Substitutions in a minibinder against CcmA

This site asks a binder to cover exposed hydrophobic side chains while also accommodating the arginines, lysine and histidines around them, polar groups that are costly to bury without a partner. The target is CcmA, the cytochrome c biogenesis ATP-binding export protein from Alphaproteobacteria. All structures and binding effects here are predicted by computer, and none is measured.

Target sequence: MEGFTGTELTCIRNERVVFAELDFSVTTGGALVLSGPNGSGKSSLLRVMAGISRPAEGQISWRGTPIAEDPETYFADMHYVGHRDAVKYSLTVRENLTFHCALRPVAPNIDRALDLTGLTALADLPARMLSAGQTRRLALARMLASPAPLWLLDEPTVSLDTRAMERLVAAIADHRAGGGIVVLSTNVALEIEGATTIDTSVFTGGNKPLWSGPLDSESPSGDEE

Starting binder, 63 residues: MNKEEKLELAEKISKRFPEQQQDKVLYFLEELVENYDDDDDYSEEEAEEFFLEIASQRFPVPQ

Predicted complex (target, then binder):
């Protein structure tokens, strides 16, 4: 059974534990929804999954292989759309897609990505001329322009109108029907059939400091009453 | 490292690649900086090693 797994993941930032001992498993065609309040580690986990942030402990495996052992294959198999749009504002919409897709080994379908995201008429505009919603759609279009079996999406619906959200949901369904895996974070209700949910706040331990000293015996007055 | 320092590093690293790839490497690393955690406590040397490693994975030497 090939899939996407993580074991005993620990992420530390600014000397605080963001999450610890986090496990996940997603099989072919599966969907994993990361839930929890802002600041509970959803973006940190996605960046660790994307290989752009190192976990303090633990391991992530793709199709049975730890990602550190074959990063070239992993990065070719994955799309990451982060919280920030990360577009090049001096380049046109089409140039952003072209350069992004040139990083990948598969021939892109840029015109289809523009059509699916409603950006065709804007293709020759510099990205700095786009609204926030259009910019978010450009970030998503980069994912749609070339196939990859794994999608990692950080709050992908932010700034999207109803039609763009419907297109995204349909794209996710089509992706999964072809055996693709999606991991996404969201603070809004988004109906993804058959999705597994992980509440990242369960693994934060109240964001305890790293420095030493036992902090227990008395209920250390965690975030709970 | 702050964002400006990471962008300078991205430019420095992109120049280590063949000239025809440099614009693509720079585009990729600038995109990475936008997604990089601003508060990671990586030293400049650790960040340089990481950026070079991940760029080399995306832009392998031509066969």

Substitutions are always in the binder, and each mutant is compared with the parent, the best design so far.

The first mutant is p.Gln57Phe, in helix 3, where the glutamine rests against target Pro71 and Phe75. Per the model, it probably enhances recognition of the target, and it becomes the parent. The ring keeps both contacts and adds target Ile67 and Ala68. Fuller coverage of this hydrophobic patch seems to outweigh the hydrogen bonds lost from binder helix 2.

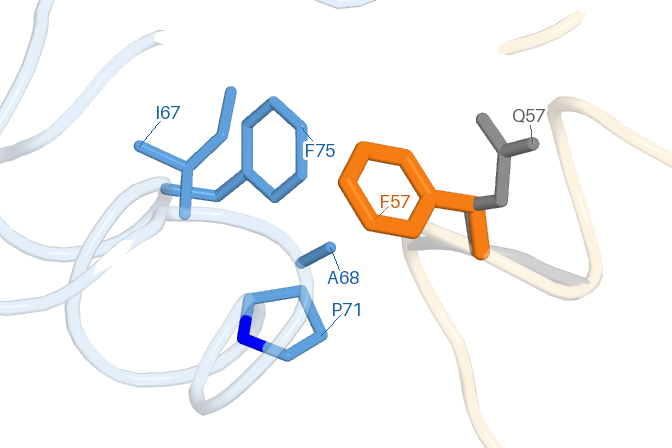
p.Gln57Phe with the old binder laid onto the new pose, showing the old side chain in gray, the new in orange, and target Ile67, Ala68, Pro71 and Phe75 in blue. Throughout, dashed lines are the polar contacts of just the one model drawn; the text follows the consensus of the predictions, so the two can differ.

Next is p.Leu32Ile + p.Asp41Pro + p.Ile54Val. Leu32 in helix 2 and Ile54 in helix 3 both touch target Ile52, while loop residue Asp41 has no steady partner. What the combination does is reduce predicted binding. No reliable pose emerges. Packing around target Ile52 may be disturbed, or proline may distort the loop, but the effects cannot be separated.

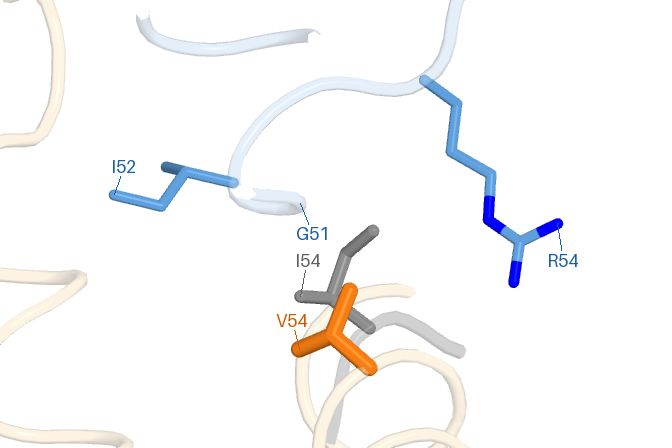
p.Ile54Val beside target Gly51, Ile52 and Arg54.

The substitution p.Leu32Ala shortens the helix 2 side chain that meets target Ile52. The binder bearing it is predicted to stick better than the parent, and is carried forward. Alanine still touches Ile52, binder Phe28 reaches target Gly51, and binder Asn35 gains target Gly82 and a hydrogen bond to the His83 backbone. Salt bridges to target Arg54 and Arg142 disappear, but the small, helix-favoring residue may let helix 2 settle more snugly.

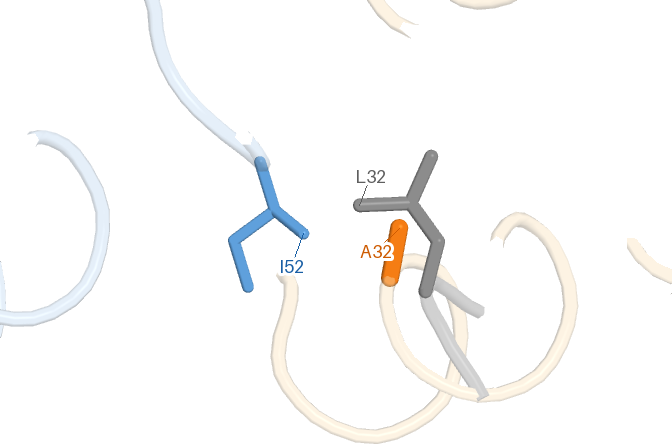
p.Leu32Ala beside target Ile52.

The mutant p.Tyr27Phe + p.Asp38Asn + p.Phe57Tyr spans the interface. Tyr27 in helix 2 lies against target Lys88, Phe99, His100 and Leu103 and hydrogen bonds to His100 and Arg142. Loop residue Asp38 pairs with target Arg13, and Phe57 covers target Arg54, Ile67, Ala68 and Phe75. The triple mutation severely compromises predicted affinity. Phe27 keeps the packing without the hydrogen bonds, Asn38 lets go of Arg13, and Tyr57 touches only target Pro71 and Phe75. Any of these losses could contribute.

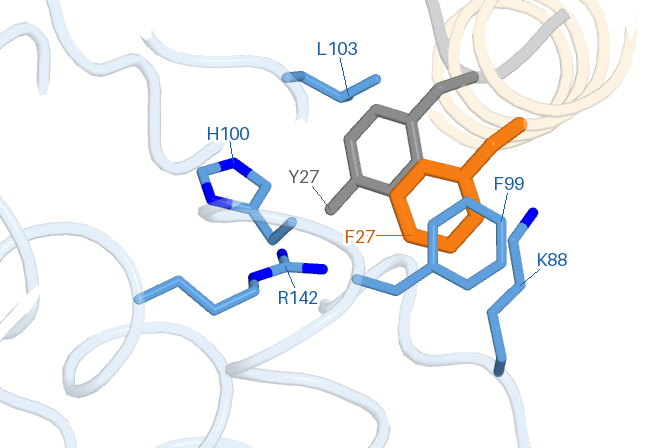
p.Tyr27Phe among target Lys88, Phe99, His100, Leu103 and Arg142.

With p.Tyr27Asp, a short acid replaces the ring lying on target Lys88, Phe99, His100 and Leu103. The modelled interaction suffers greatly. The binder finds no dependable placement, which suggests that, in this parent, nothing makes up for the lost packing and hydrogen bonds.

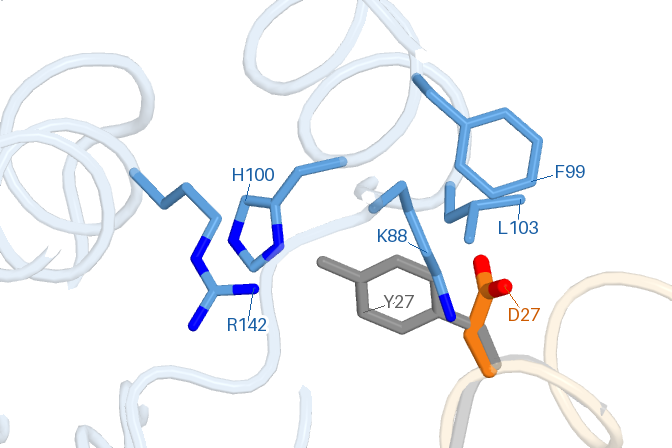
p.Tyr27Asp laid onto the parent's pose, with target Lys88, Phe99, His100, Leu103 and Arg142.

In helix 3, p.Phe57Leu exchanges the ring covering target Arg54, Ile67, Ala68 and Phe75 for an aliphatic group. This variant's computed affinity probably sinks far below the parent's. Leucine retains only Phe75, so hydrophobicity alone seems insufficient without the reach and flat face of phenylalanine.

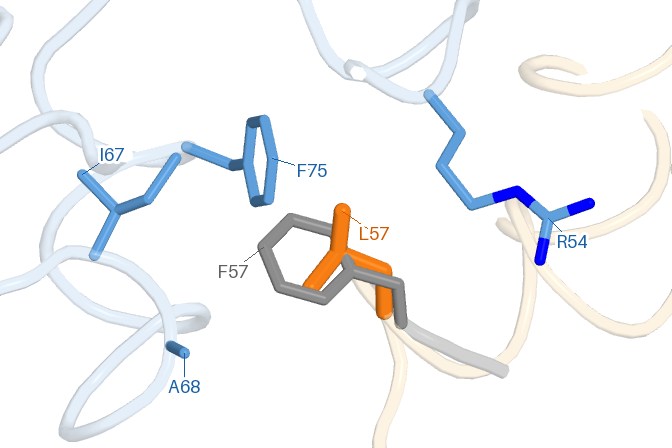
p.Phe57Leu with target Arg54, Ile67, Ala68 and Phe75.

The neighboring p.Arg58Tyr replaces an arginine that leans on target Phe75 and sits near the like charge of target Arg104. Per the model, it probably impairs recognition severely. No convincing pose results, so the contacts do not explain why removing an apparent repulsion costs so much.

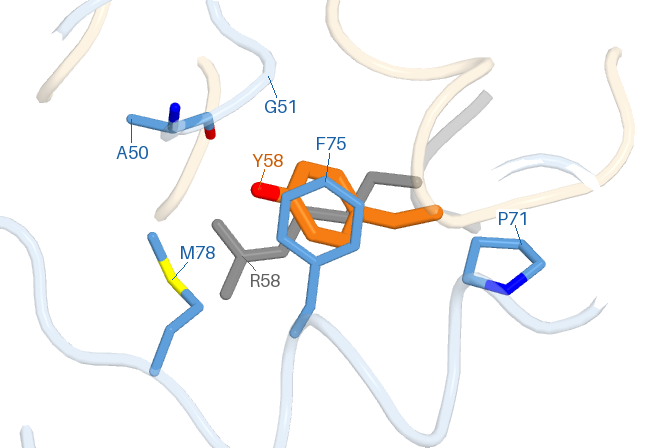
p.Arg58Tyr laid onto the parent's pose, with target Ala50, Gly51, Pro71, Phe75 and Met78.

On its own, p.Tyr27Phe takes the hydroxyl from the residue that hydrogen bonds to target His100 and Arg142. What it does, basically, is reduce predicted binding. The ring stays on target Phe99, His100 and Leu103 but loses those bonds and the Lys88 contact. A polar group thus appears useful at this position.

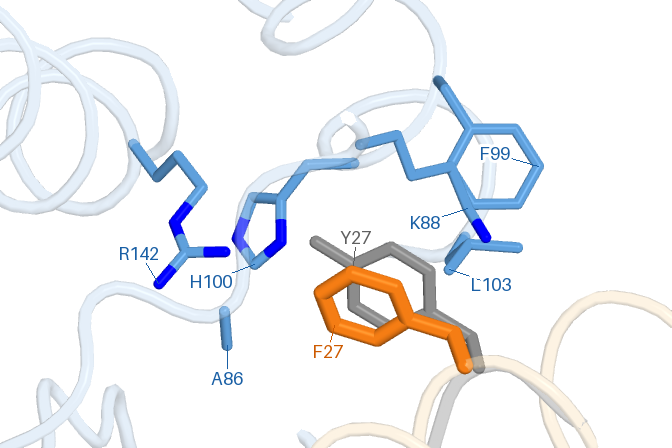
p.Tyr27Phe with target Ala86, Lys88, Phe99, His100, Leu103 and Arg142.

The mutant p.Tyr27Glu puts a flexible acid where tyrosine touches target Phe99 and Leu103 and the basic Lys88 and Arg142. The binder bearing it is expected to stick far worse than the parent. It cannot be placed with confidence. As with the lone aspartate, charge by itself apparently cannot replace the ring.

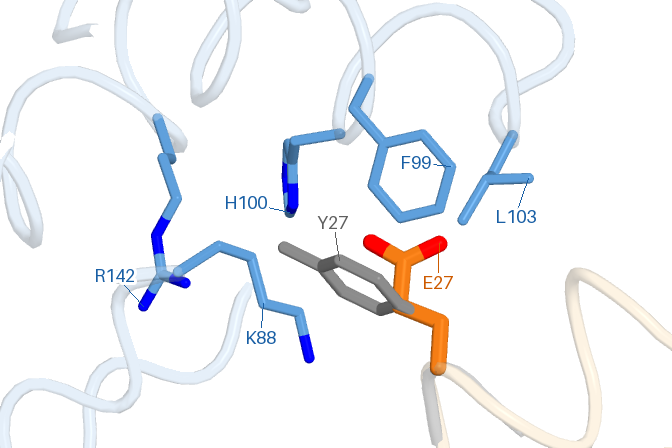
p.Tyr27Glu laid onto the parent's pose, with target Lys88, Phe99, His100, Leu103 and Arg142.

Next is p.Lys3Glu + p.Asp23Ile + p.Tyr27Asp. Lys3 in helix 1 has no steady contact, Asp23 in helix 2 grazes target Leu103, and Tyr27 has the packing and hydrogen bonds described above. The triple mutation boosts predicted affinity and gives the new parent. Asp27 forms a salt bridge with target Lys88 and touches Phe99 and Leu103, Ile23 lies on target Phe99, and Glu3 just reaches target Arg84. Since p.Tyr27Asp alone fares badly, context matters. Ile23, a helical turn away, may restore hydrophobic cover while removing a neighboring negative charge, although its share is not isolated.

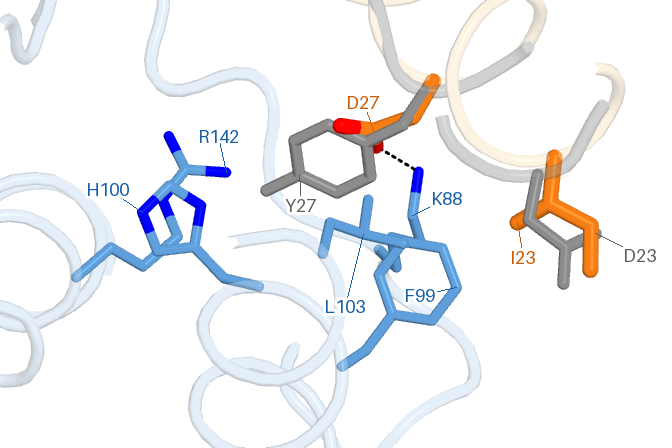
p.Tyr27Asp and p.Asp23Ile with target Lys88, Phe99, His100, Leu103 and Arg142.

In p.Tyr36Ala + p.Asp41Gln + p.Phe57Gln, two loop residues without steady partners change along with the ring on target Arg54, Ile67, Ala68 and Phe75. The predicted interaction suffers. Ala36 only brushes target Arg47, Gln41 stays free, and Gln57 scarcely meets target Pro71. Uncovering the hydrophobic patch is the likeliest cause, consistent with the first mutant.

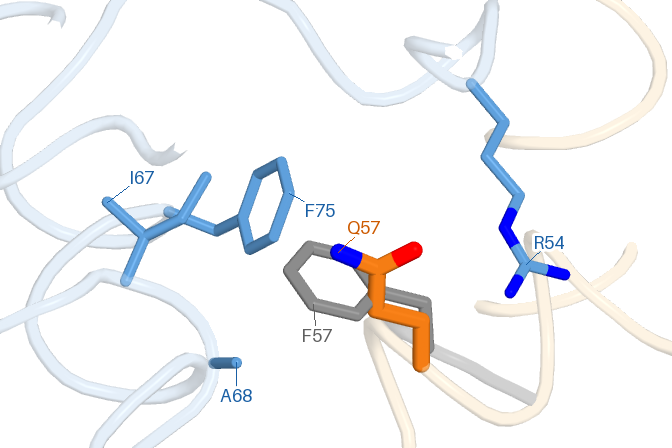
p.Phe57Gln with target Arg54, Ile67, Ala68 and Phe75.

The substitution p.Glu31Asp removes one methylene from a helix 2 residue resting on target Tyr80. The variant's modelled affinity probably falls far below the parent's. Aspartate makes only glancing contact with target Tyr80 and Ala86. The charge is unchanged, so shorter reach or weaker helix propensity may be responsible.

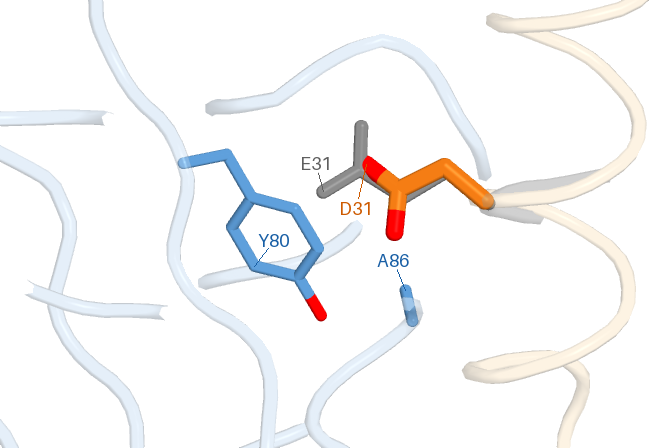
p.Glu31Asp beside target Tyr80 and Ala86.

With p.Ile54Trp, an indole replaces the helix 3 side chain touching target Ile52 and Arg54. Per the model, this probably impairs recognition greatly. Tryptophan contacts target Ile52 and Ser53 and hydrogen bonds to the Ile52 backbone, but binder Phe28 leaves target Gly51 and binder Asn35 loses its packing against target His83. The bulk may unseat helix 2, at a cost exceeding the local gain.

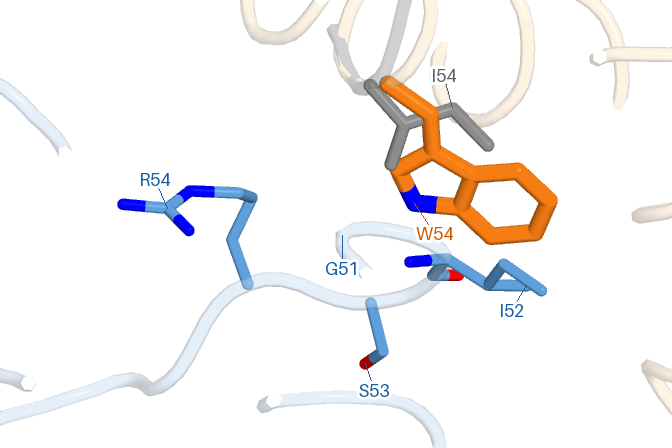
p.Ile54Trp with target Gly51, Ile52, Ser53 and Arg54.

The mutant p.Lys12Glu + p.Ile54Val + p.Phe57Gln alters a helix 1 lysine with no steady contact, the isoleucine on target Ile52 and Arg54, and the ring on the target's Phe75 patch. What these substitutions do is sharply reduce predicted binding. No trustworthy pose remains. Trimming two hydrophobic contacts plausibly loosens helix 3, though Glu12 may contribute.

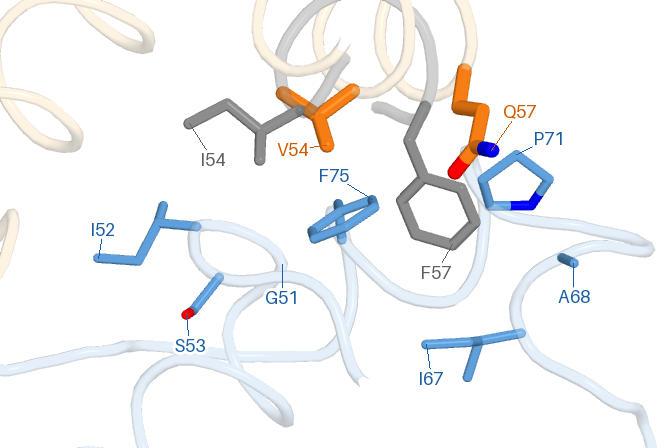
p.Phe57Gln and p.Ile54Val with target Gly51, Ile52, Ser53, Ile67, Ala68, Pro71 and Phe75.

In the loop, p.Asp40Leu replaces an acid that forms a salt bridge with target Arg13 and a hydrogen bond with Asn14. The binder bearing it is predicted to stick better than the parent, and it is kept. Leu40 and binder Asp39 now lie against target Arg13, binder Asp37 against target Arg47, and the backbone of binder Asp41 hydrogen bonds to target Asn14. With neighboring acids still pairing with Arg13, this position may be better spent on packing.

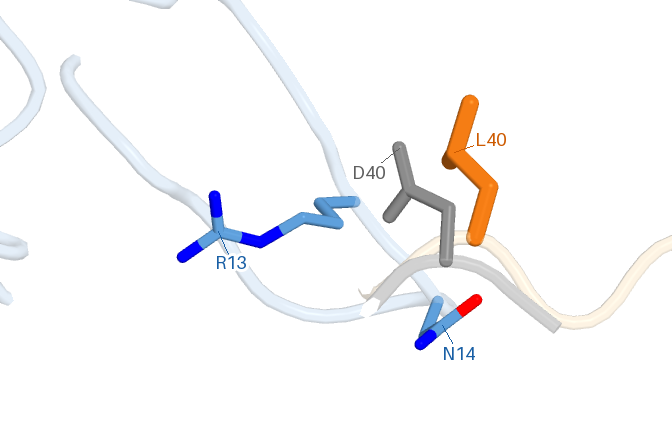
p.Asp40Leu beside target Arg13 and Asn14.

The best design overall is p.Lys3Glu + p.Asp23Ile + p.Tyr27Asp + p.Leu32Ala + p.Asp40Leu + p.Gln57Phe. It is predicted to bind far better than the starting design, with a confidently modelled interface.

Final sequence: MNEEEKLELAEKISKRFPEQQQIKVLDFLEEAVENYDDDLDYSEEEAEEFFLEIASFRFPVPQ

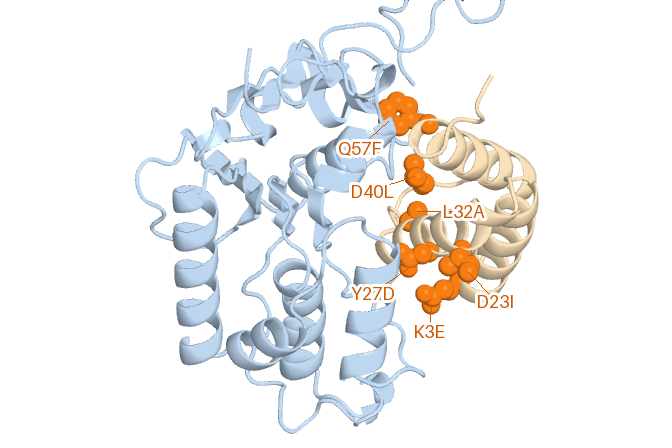
The whole final complex, with the target pale blue, the binder pale orange, and side chains that differ from the start as orange spheres.

On binder helix 3, the predictions favor phenylalanine at 57 to span target Ile67, Ala68 and Phe75, with isoleucine at 54 and arginine at 58. On helix 2, they favor a small residue at 32 against target Ile52 and a full-length glutamate at 31 against target Tyr80, while binder Asn35 hydrogen bonds to the target's His83 loop. The area around target Lys88 and Phe99 appears to want both a polar partner and hydrophobic cover, supplied by binder Tyr27 or, better, by Asp27 with Ile23 in a design also carrying Glu3. In the binder loop, the favored arrangement surrounds target Arg13 with acids at 37 and 39 and leucine at 40. The predictions argue against an acid at 27 without accompanying changes, phenylalanine at 27, aspartate at 31, tryptophan at 54, leucine or glutamine at 57, and tyrosine at 58.